Antibody side chains at a mixed surface of the toxin RelE

This site on the addiction module toxin RelE, from Coriobacteriia, mixes oily side chains with acidic ones across a largely helical surface. A binder faces the problem of covering the nonpolar groups while leaving the nearby carboxylates either water or a suitable partner. The structures and binding effects described here, however plausible, are computed rather than measured.

Target sequence: MPSVELRIADEFVEALAEVYSEHVLAGIEMALNSLKLFPESGSPRVRQSLIARYGEGLRQLVVSHFVIVYRYRSNTVDALALVYGPTIV

Starting antibody Fv: VH: QVQLVQSGAEVKKPGSSVKVSCKASGYTFTYSSMHWVRQAPGQGLEWIGVIYPRDGDTAYNQKFKGRATITADKSTSTAYMELSSLRSEDTAVYYCARNFYFAGVLDWRGNVWGQGTLVTVSS VL: QIQLTQSPSSLSASVGDRVTITCSASSSIDDLYWYQQKPGKAPKAWIYKASRLQSGVPSRFSGSGSGTDYTLTISSLQPEDFATYYCQQYSNDRWTFGGGTKVEIK

Predicted complex (target, then binder):
């Protein structure tokens, strides 16, 4: 079985640079690695503001106060954004 | 801010060894790859190898396999490159350079270089 | 093993000139990276993923290409642009550099 490909968008990486907690980083890494096995495990209930910005087909996972916004399509997970949860409107 | 600070210049005799250090700060050391690159006077850039500090995995340019040893100390956030059996052709500036590494993905935008360490091999 | 060939190895140009540097790979690659290096200094990351400018790089720089053929272009050369430019690719944890292109004042 081909493994799910993970791609990490530039915006996601920029947000990671602002996360200083090793515990939170490890949680985010574990979540991304879990998507390689269970790419549809994230909630498809994504706020309209995120859909307007990133398009359709989004899923999200929550890690601590952060939300991982991603899309699963064609055996590929695109990690699109890492958003601080209190700022999501 | 990400910084890589390297050890000072060295003068070595042929046949000896040198160990250059590269101390990292401003990021989580285990979420990176650390590369070593050298540049002989007036010459181009030559890749030596890489270490992933998290698990200690390494890869080497075949030209240096058997002579170069790259290590990392997680407790001090420091990477090392040791080159043995030195020859005059090994005279160069040695650089460390890091990339961001996360969830099996490298990000080149986090590419930062140390200031370089001049190693001179002469009799 | 992939080899990168830069052309020209050096060039002389005047402030205001349009400069184009090429990098050719021995086989198709996914991404190409560019570095700027001034004498006595470490290389600086300049262009990533063939065409994306690193933060702080002036918009007069551009990169293009895919497969085996890549270019770096300076639309109007400035005094601070006189440097050596290196292309680089990576695969399987390994870095490969081109031979460099030295841009000198005429």

Numbering runs sequentially along each chain and follows no antibody scheme. Each design makes one replacement in the incumbent, the best design so far.

1. With F to K at heavy-chain position 102, the design likely ranks below the incumbent as a binder. This phenylalanine, in the CDR-H3 loop, nestles among target L16, L25, I28, E29 and L32. The lysine version cannot be placed reliably, plausibly because burying a charge among so much hydrocarbon is costly. F102 stays.

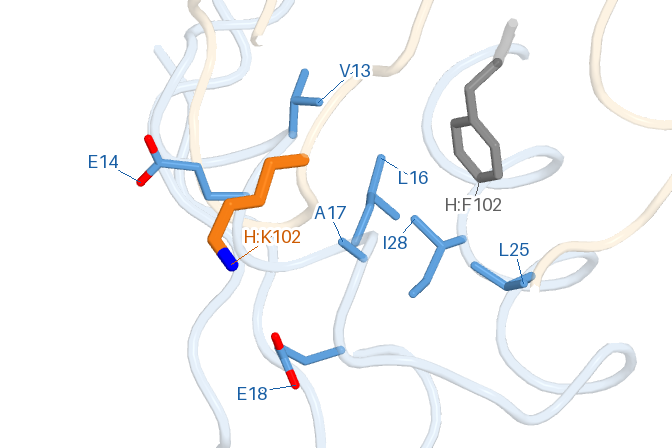
Heavy-chain F to K at position 102, laid onto the earlier pose, with the old side chain gray, the new one orange and target residues, including L16, L25 and I28, blue. Dashes in these pictures mark polar contacts in a single prediction; some don't hold up in repeat predictions, and the text doesn't count them.

2. As for R to L at heavy-chain position 109, predicted binding ends up worse. The CDR-H3 arginine lies against target D10 and V13, forming a salt bridge with D10 and a hydrogen bond to its backbone. Leucine can supply neither polar link, which may contribute, though its own placement is uncertain. R109 stays.

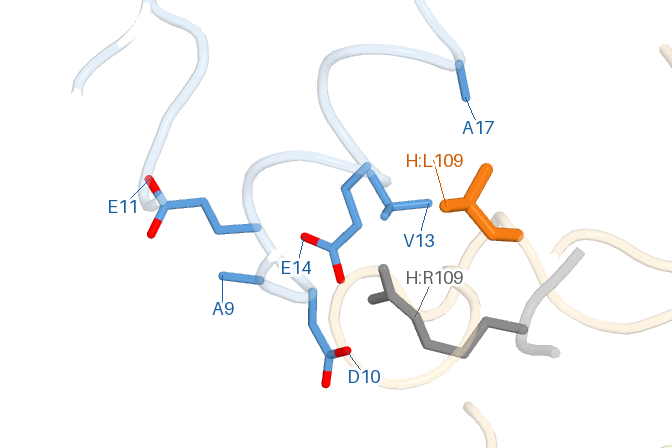
Heavy-chain R to L at position 109, laid onto the earlier pose near target D10 and V13.

3. The form with R to K at light-chain position 52 is expected to grip the target about as tightly. The CDR-L2 arginine pairs with target D10, whereas lysine finds no lasting partner. That salt bridge therefore seems dispensable here, but without a gain the incumbent stands.

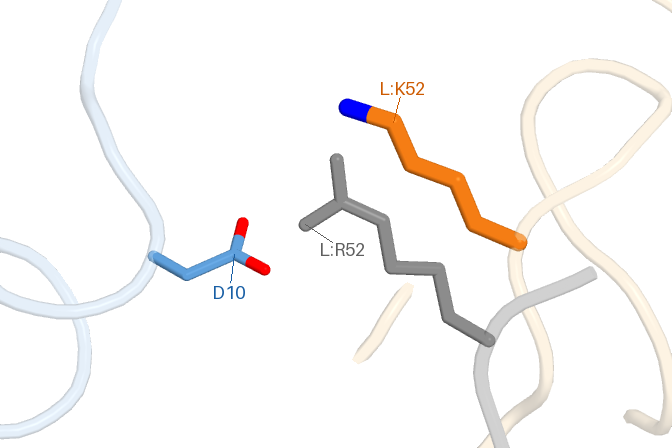
Light-chain R to K at position 52, beside target D10.

4. With R to D at heavy-chain position 109, the design likely ranks far below the incumbent. No dependable structure emerges, but aspartate puts a negative charge where arginine pairs with target D10. Repulsion would explain why it fares worse than neutral leucine, and it is dropped.

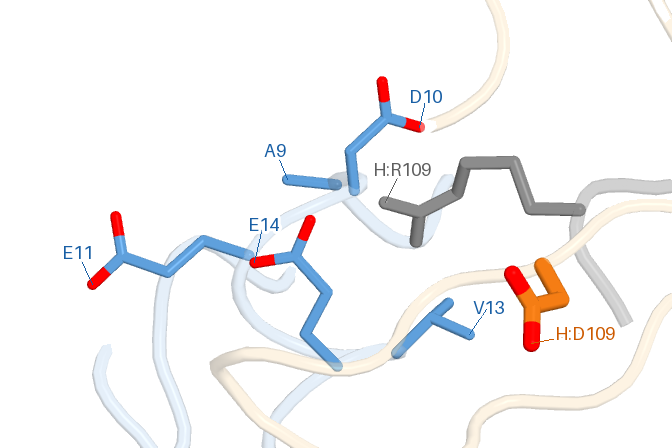
Heavy-chain R to D at position 109, laid onto the earlier pose near target D10, E11 and E14.

5. As for F to T at heavy-chain position 102, the design is predicted to bind worse and is set aside. Its bound arrangement is unclear, but a short, partly polar threonine probably cannot span target L16, L25, I28 and L32 as the ring does.

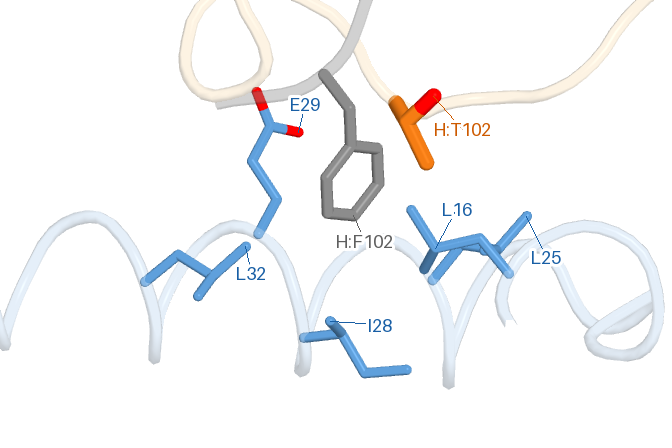
Heavy-chain F to T at position 102, among target L16, L25, I28, E29 and L32.

6. The form with F to G at heavy-chain position 102 is expected to grip far less tightly, and its position on the target is unresolved. Glycine removes the whole side chain that covers the target's nonpolar patch, and it may also loosen the loop. F102 remains.

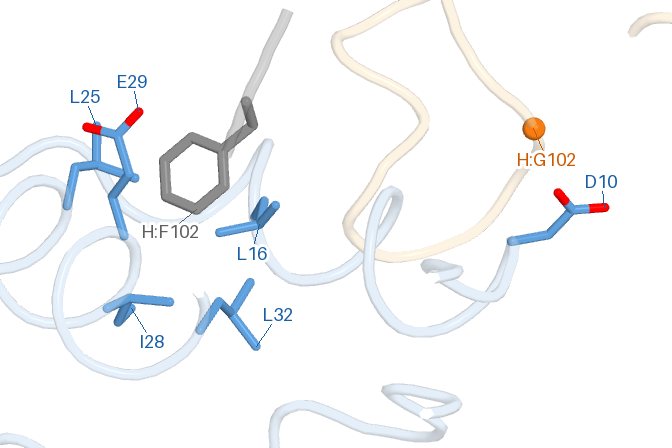
Heavy-chain F to G at position 102, laid onto the earlier pose near target L16, L25 and L32.

7. With F to T at heavy-chain position 100, the design likely ranks below the incumbent. This second CDR-H3 ring rests on target L16. Threonine yields no trustworthy placement and presumably offers too little nonpolar surface, so F100 is kept.

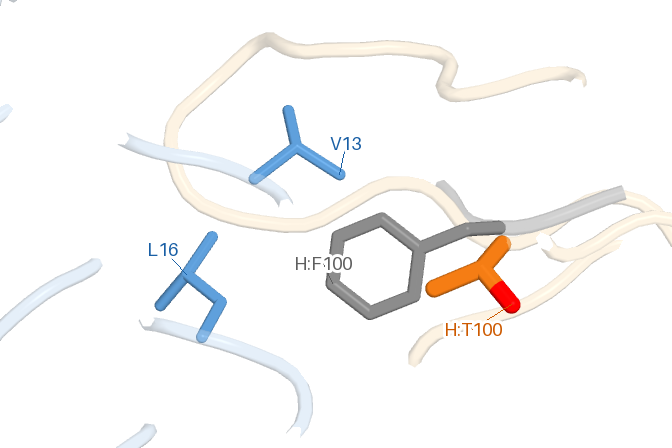
Heavy-chain F to T at position 100, laid onto the earlier pose near target V13 and L16.

8. As for F to N at heavy-chain position 102, modelled binding ends up worse, and the incumbent holds. The new contacts are uncertain, but asparagine's small amide seeks hydrogen bonds that the target's leucine and isoleucine side chains around the original ring cannot offer.

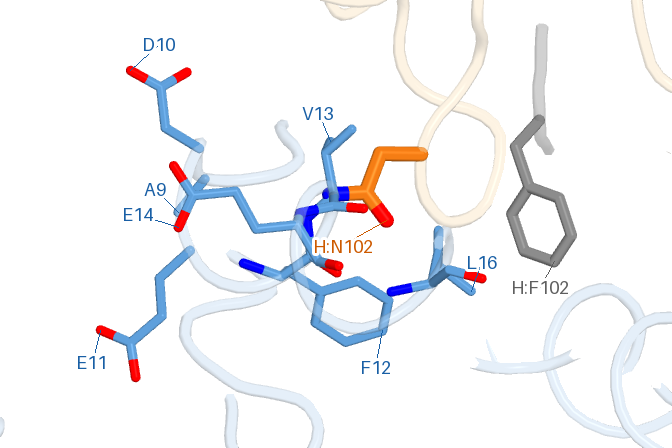
Heavy-chain F to N at position 102, laid onto the earlier pose near target F12, V13 and L16.

9. The form with R to K at heavy-chain position 109 is predicted to grip more tightly and becomes the incumbent. Lysine still lies against target D10, but lacks arginine's salt bridge, backbone hydrogen bond and contact with target V13. These contacts do not explain the gain. Alongside leucine and aspartate, however, the result suggests that positive charge suits this acidic region.

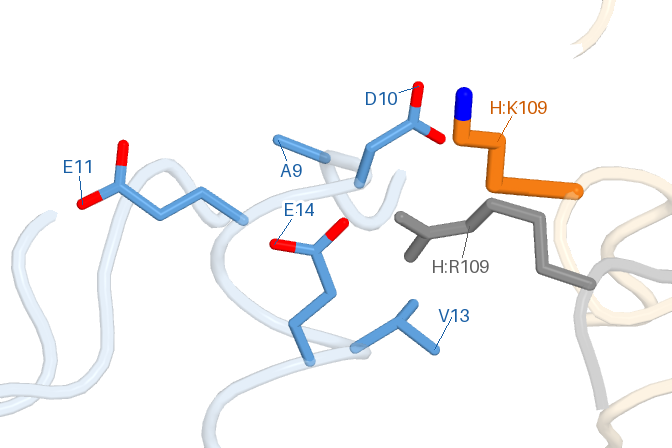
Heavy-chain R to K at position 109, near target D10, V13 and E14.

10. With L to I at heavy-chain position 106, the design likely ranks above the incumbent and replaces it. Neither residue steadily touches the target, yet their CDR-H3 neighbours shift. Heavy-chain F100 gains target A17 and L25, and heavy-chain V105 gains target V13. Meanwhile, heavy-chain A103 loses its packing against target L32 and its backbone hydrogen bonds to target E29 and K36. Isoleucine branches closer to the backbone and may act by reshaping the loop.

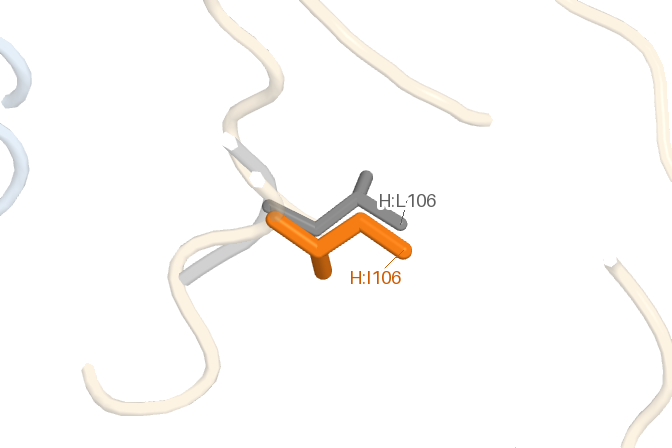
Heavy-chain L to I at position 106, with the old binder laid onto the new pose and no target residue close enough to draw.

11. As for F to L at heavy-chain position 100, predicted binding ends up worse. The ring now reaches target V13, L16, A17 and L25, while leucine only grazes V13. Among other shifts, heavy-chain A103 recovers target E29 and L32, and heavy-chain V105 loses target V13. Being nonpolar is apparently insufficient without the ring's reach, so F100 stays.

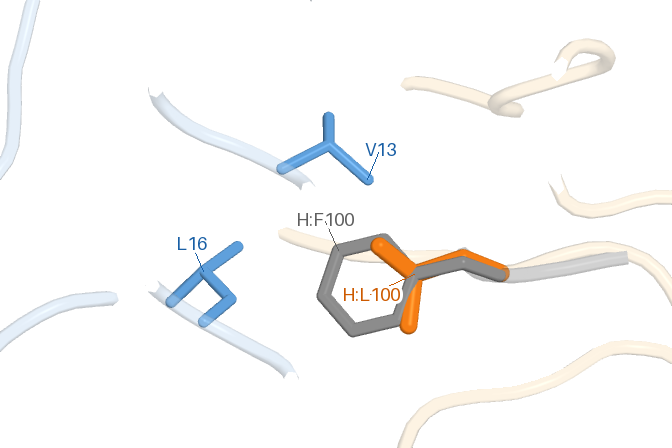
Heavy-chain F to L at position 100, near target V13 and L16, with the old binder laid onto the new pose.

12. The form with F to I at heavy-chain position 102 is expected to grip less tightly and is dropped. Isoleucine keeps target L16 and E29 but misses L25, I28 and L32. Heavy-chain F100 also loses target V13, A17 and L25, and gains by heavy-chain Y31 and A103 seem not to compensate. Size and shape appear to matter here as well as oiliness.

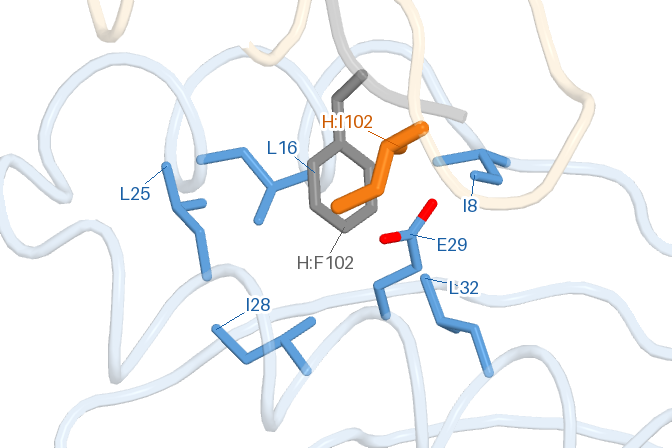
Heavy-chain F to I at position 102, among target L16, L25, I28, E29 and L32.

13. With A to M at heavy-chain position 103, the design likely ranks far above the incumbent and takes its place. The CDR-H3 alanine only brushes target I8 and E29, whereas methionine settles against both and against target L32. Its long, flexible side chain probably fills space that a methyl group leaves open, extending the buried nonpolar surface.

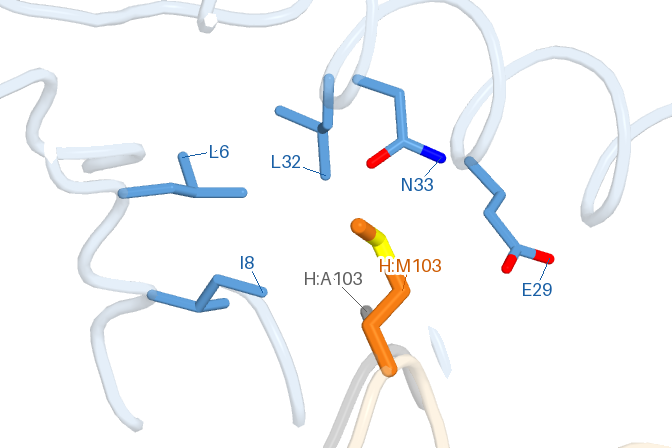
Heavy-chain A to M at position 103, near target I8, E29 and L32.

14. As for T to P at heavy-chain position 28, the design is predicted to bind about as well as before. The CDR-H1 threonine hydrogen-bonds to the backbone of target Y20 and touches target E22 and L25. Proline gives up the bond but lies against all three, apparently an even trade. T28 stays.

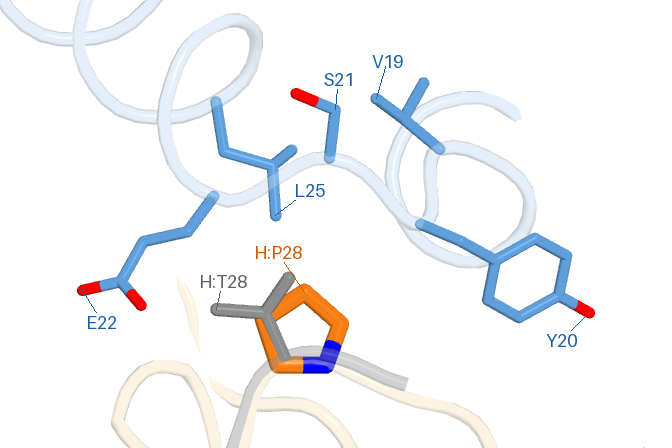
Heavy-chain T to P at position 28, near target Y20, E22 and L25.

15. The form with T to S at heavy-chain position 28 is expected to grip about as tightly. Serine lets go of target Y20 and L25 but hydrogen-bonds to target E22, as do the backbones of heavy-chain F29 and T30. Heavy-chain F102 also loses target L25. The gains and losses seem to cancel, and the incumbent stands.

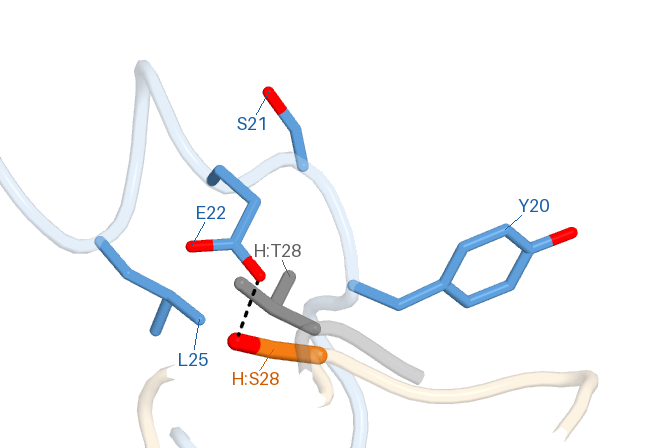
Heavy-chain T to S at position 28, near target Y20, S21, E22 and L25.

16. With V to I at heavy-chain position 105, the design likely ranks alongside the incumbent. Both CDR-H3 side chains meet target I8 and V13, so the extra carbon reaches no new partner. V105 is kept.

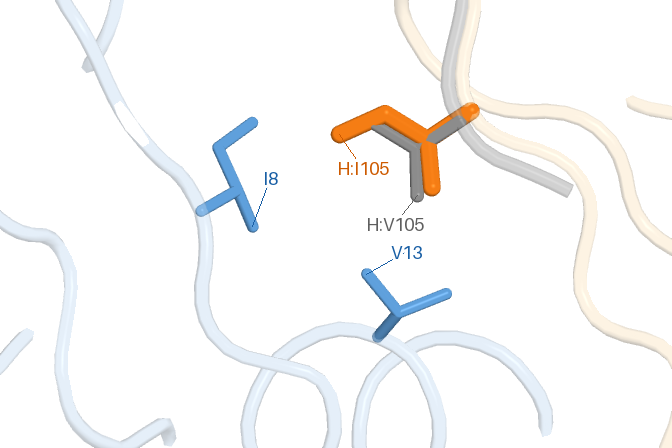
Heavy-chain V to I at position 105, beside target I8 and V13.

The best design of the series carries three heavy-chain replacements: A to M at position 103, L to I at position 106 and R to K at position 109. It is predicted to bind far better than the start, with a confidently modelled interface.

Its sequence: VH: QVQLVQSGAEVKKPGSSVKVSCKASGYTFTYSSMHWVRQAPGQGLEWIGVIYPRDGDTAYNQKFKGRATITADKSTSTAYMELSSLRSEDTAVYYCARNFYFMGVIDWKGNVWGQGTLVTVSS VL: QIQLTQSPSSLSASVGDRVTITCSASSSIDDLYWYQQKPGKAPKAWIYKASRLQSGVPSRFSGSGSGTDYTLTISSLQPEDFATYYCQQYSNDRWTFGGGTKVEIK

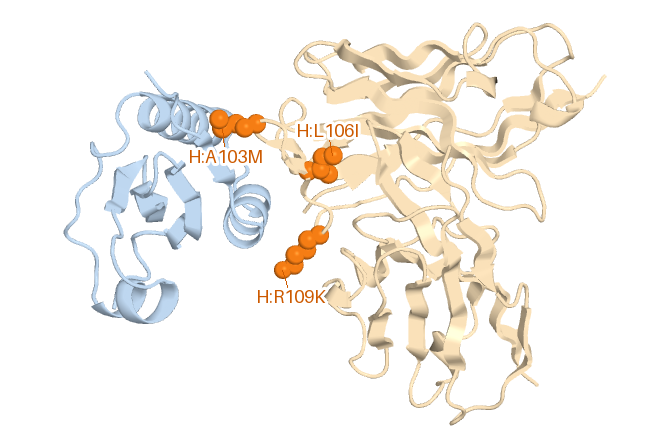
The final complex, with the target pale blue, the binder pale orange and the side chains that differ from the start as orange spheres.

Against this target, the predictions favor a broad nonpolar face on heavy-chain CDR-H3. Phenylalanines at positions 100 and 102 cover the patch around target L16 and L25, and methionine at 103 reaches target I8 and L32. In the same loop, isoleucine is preferred to leucine at 106, probably indirectly, and lysine is the best residue tried at 109, near target D10 and E14.

Around this core, the models give the target's acids polar partners: heavy-chain Y31 and R54 for target E29, and light-chain Y48, K49 and R52 for target D10 and E14. Heavy-chain positions 28 and 105 and light-chain position 52 tolerate the replacements tried. The predictions argue against smaller or polar substitutes for either phenylalanine, and against removing or, above all, reversing the positive charge at heavy-chain position 109.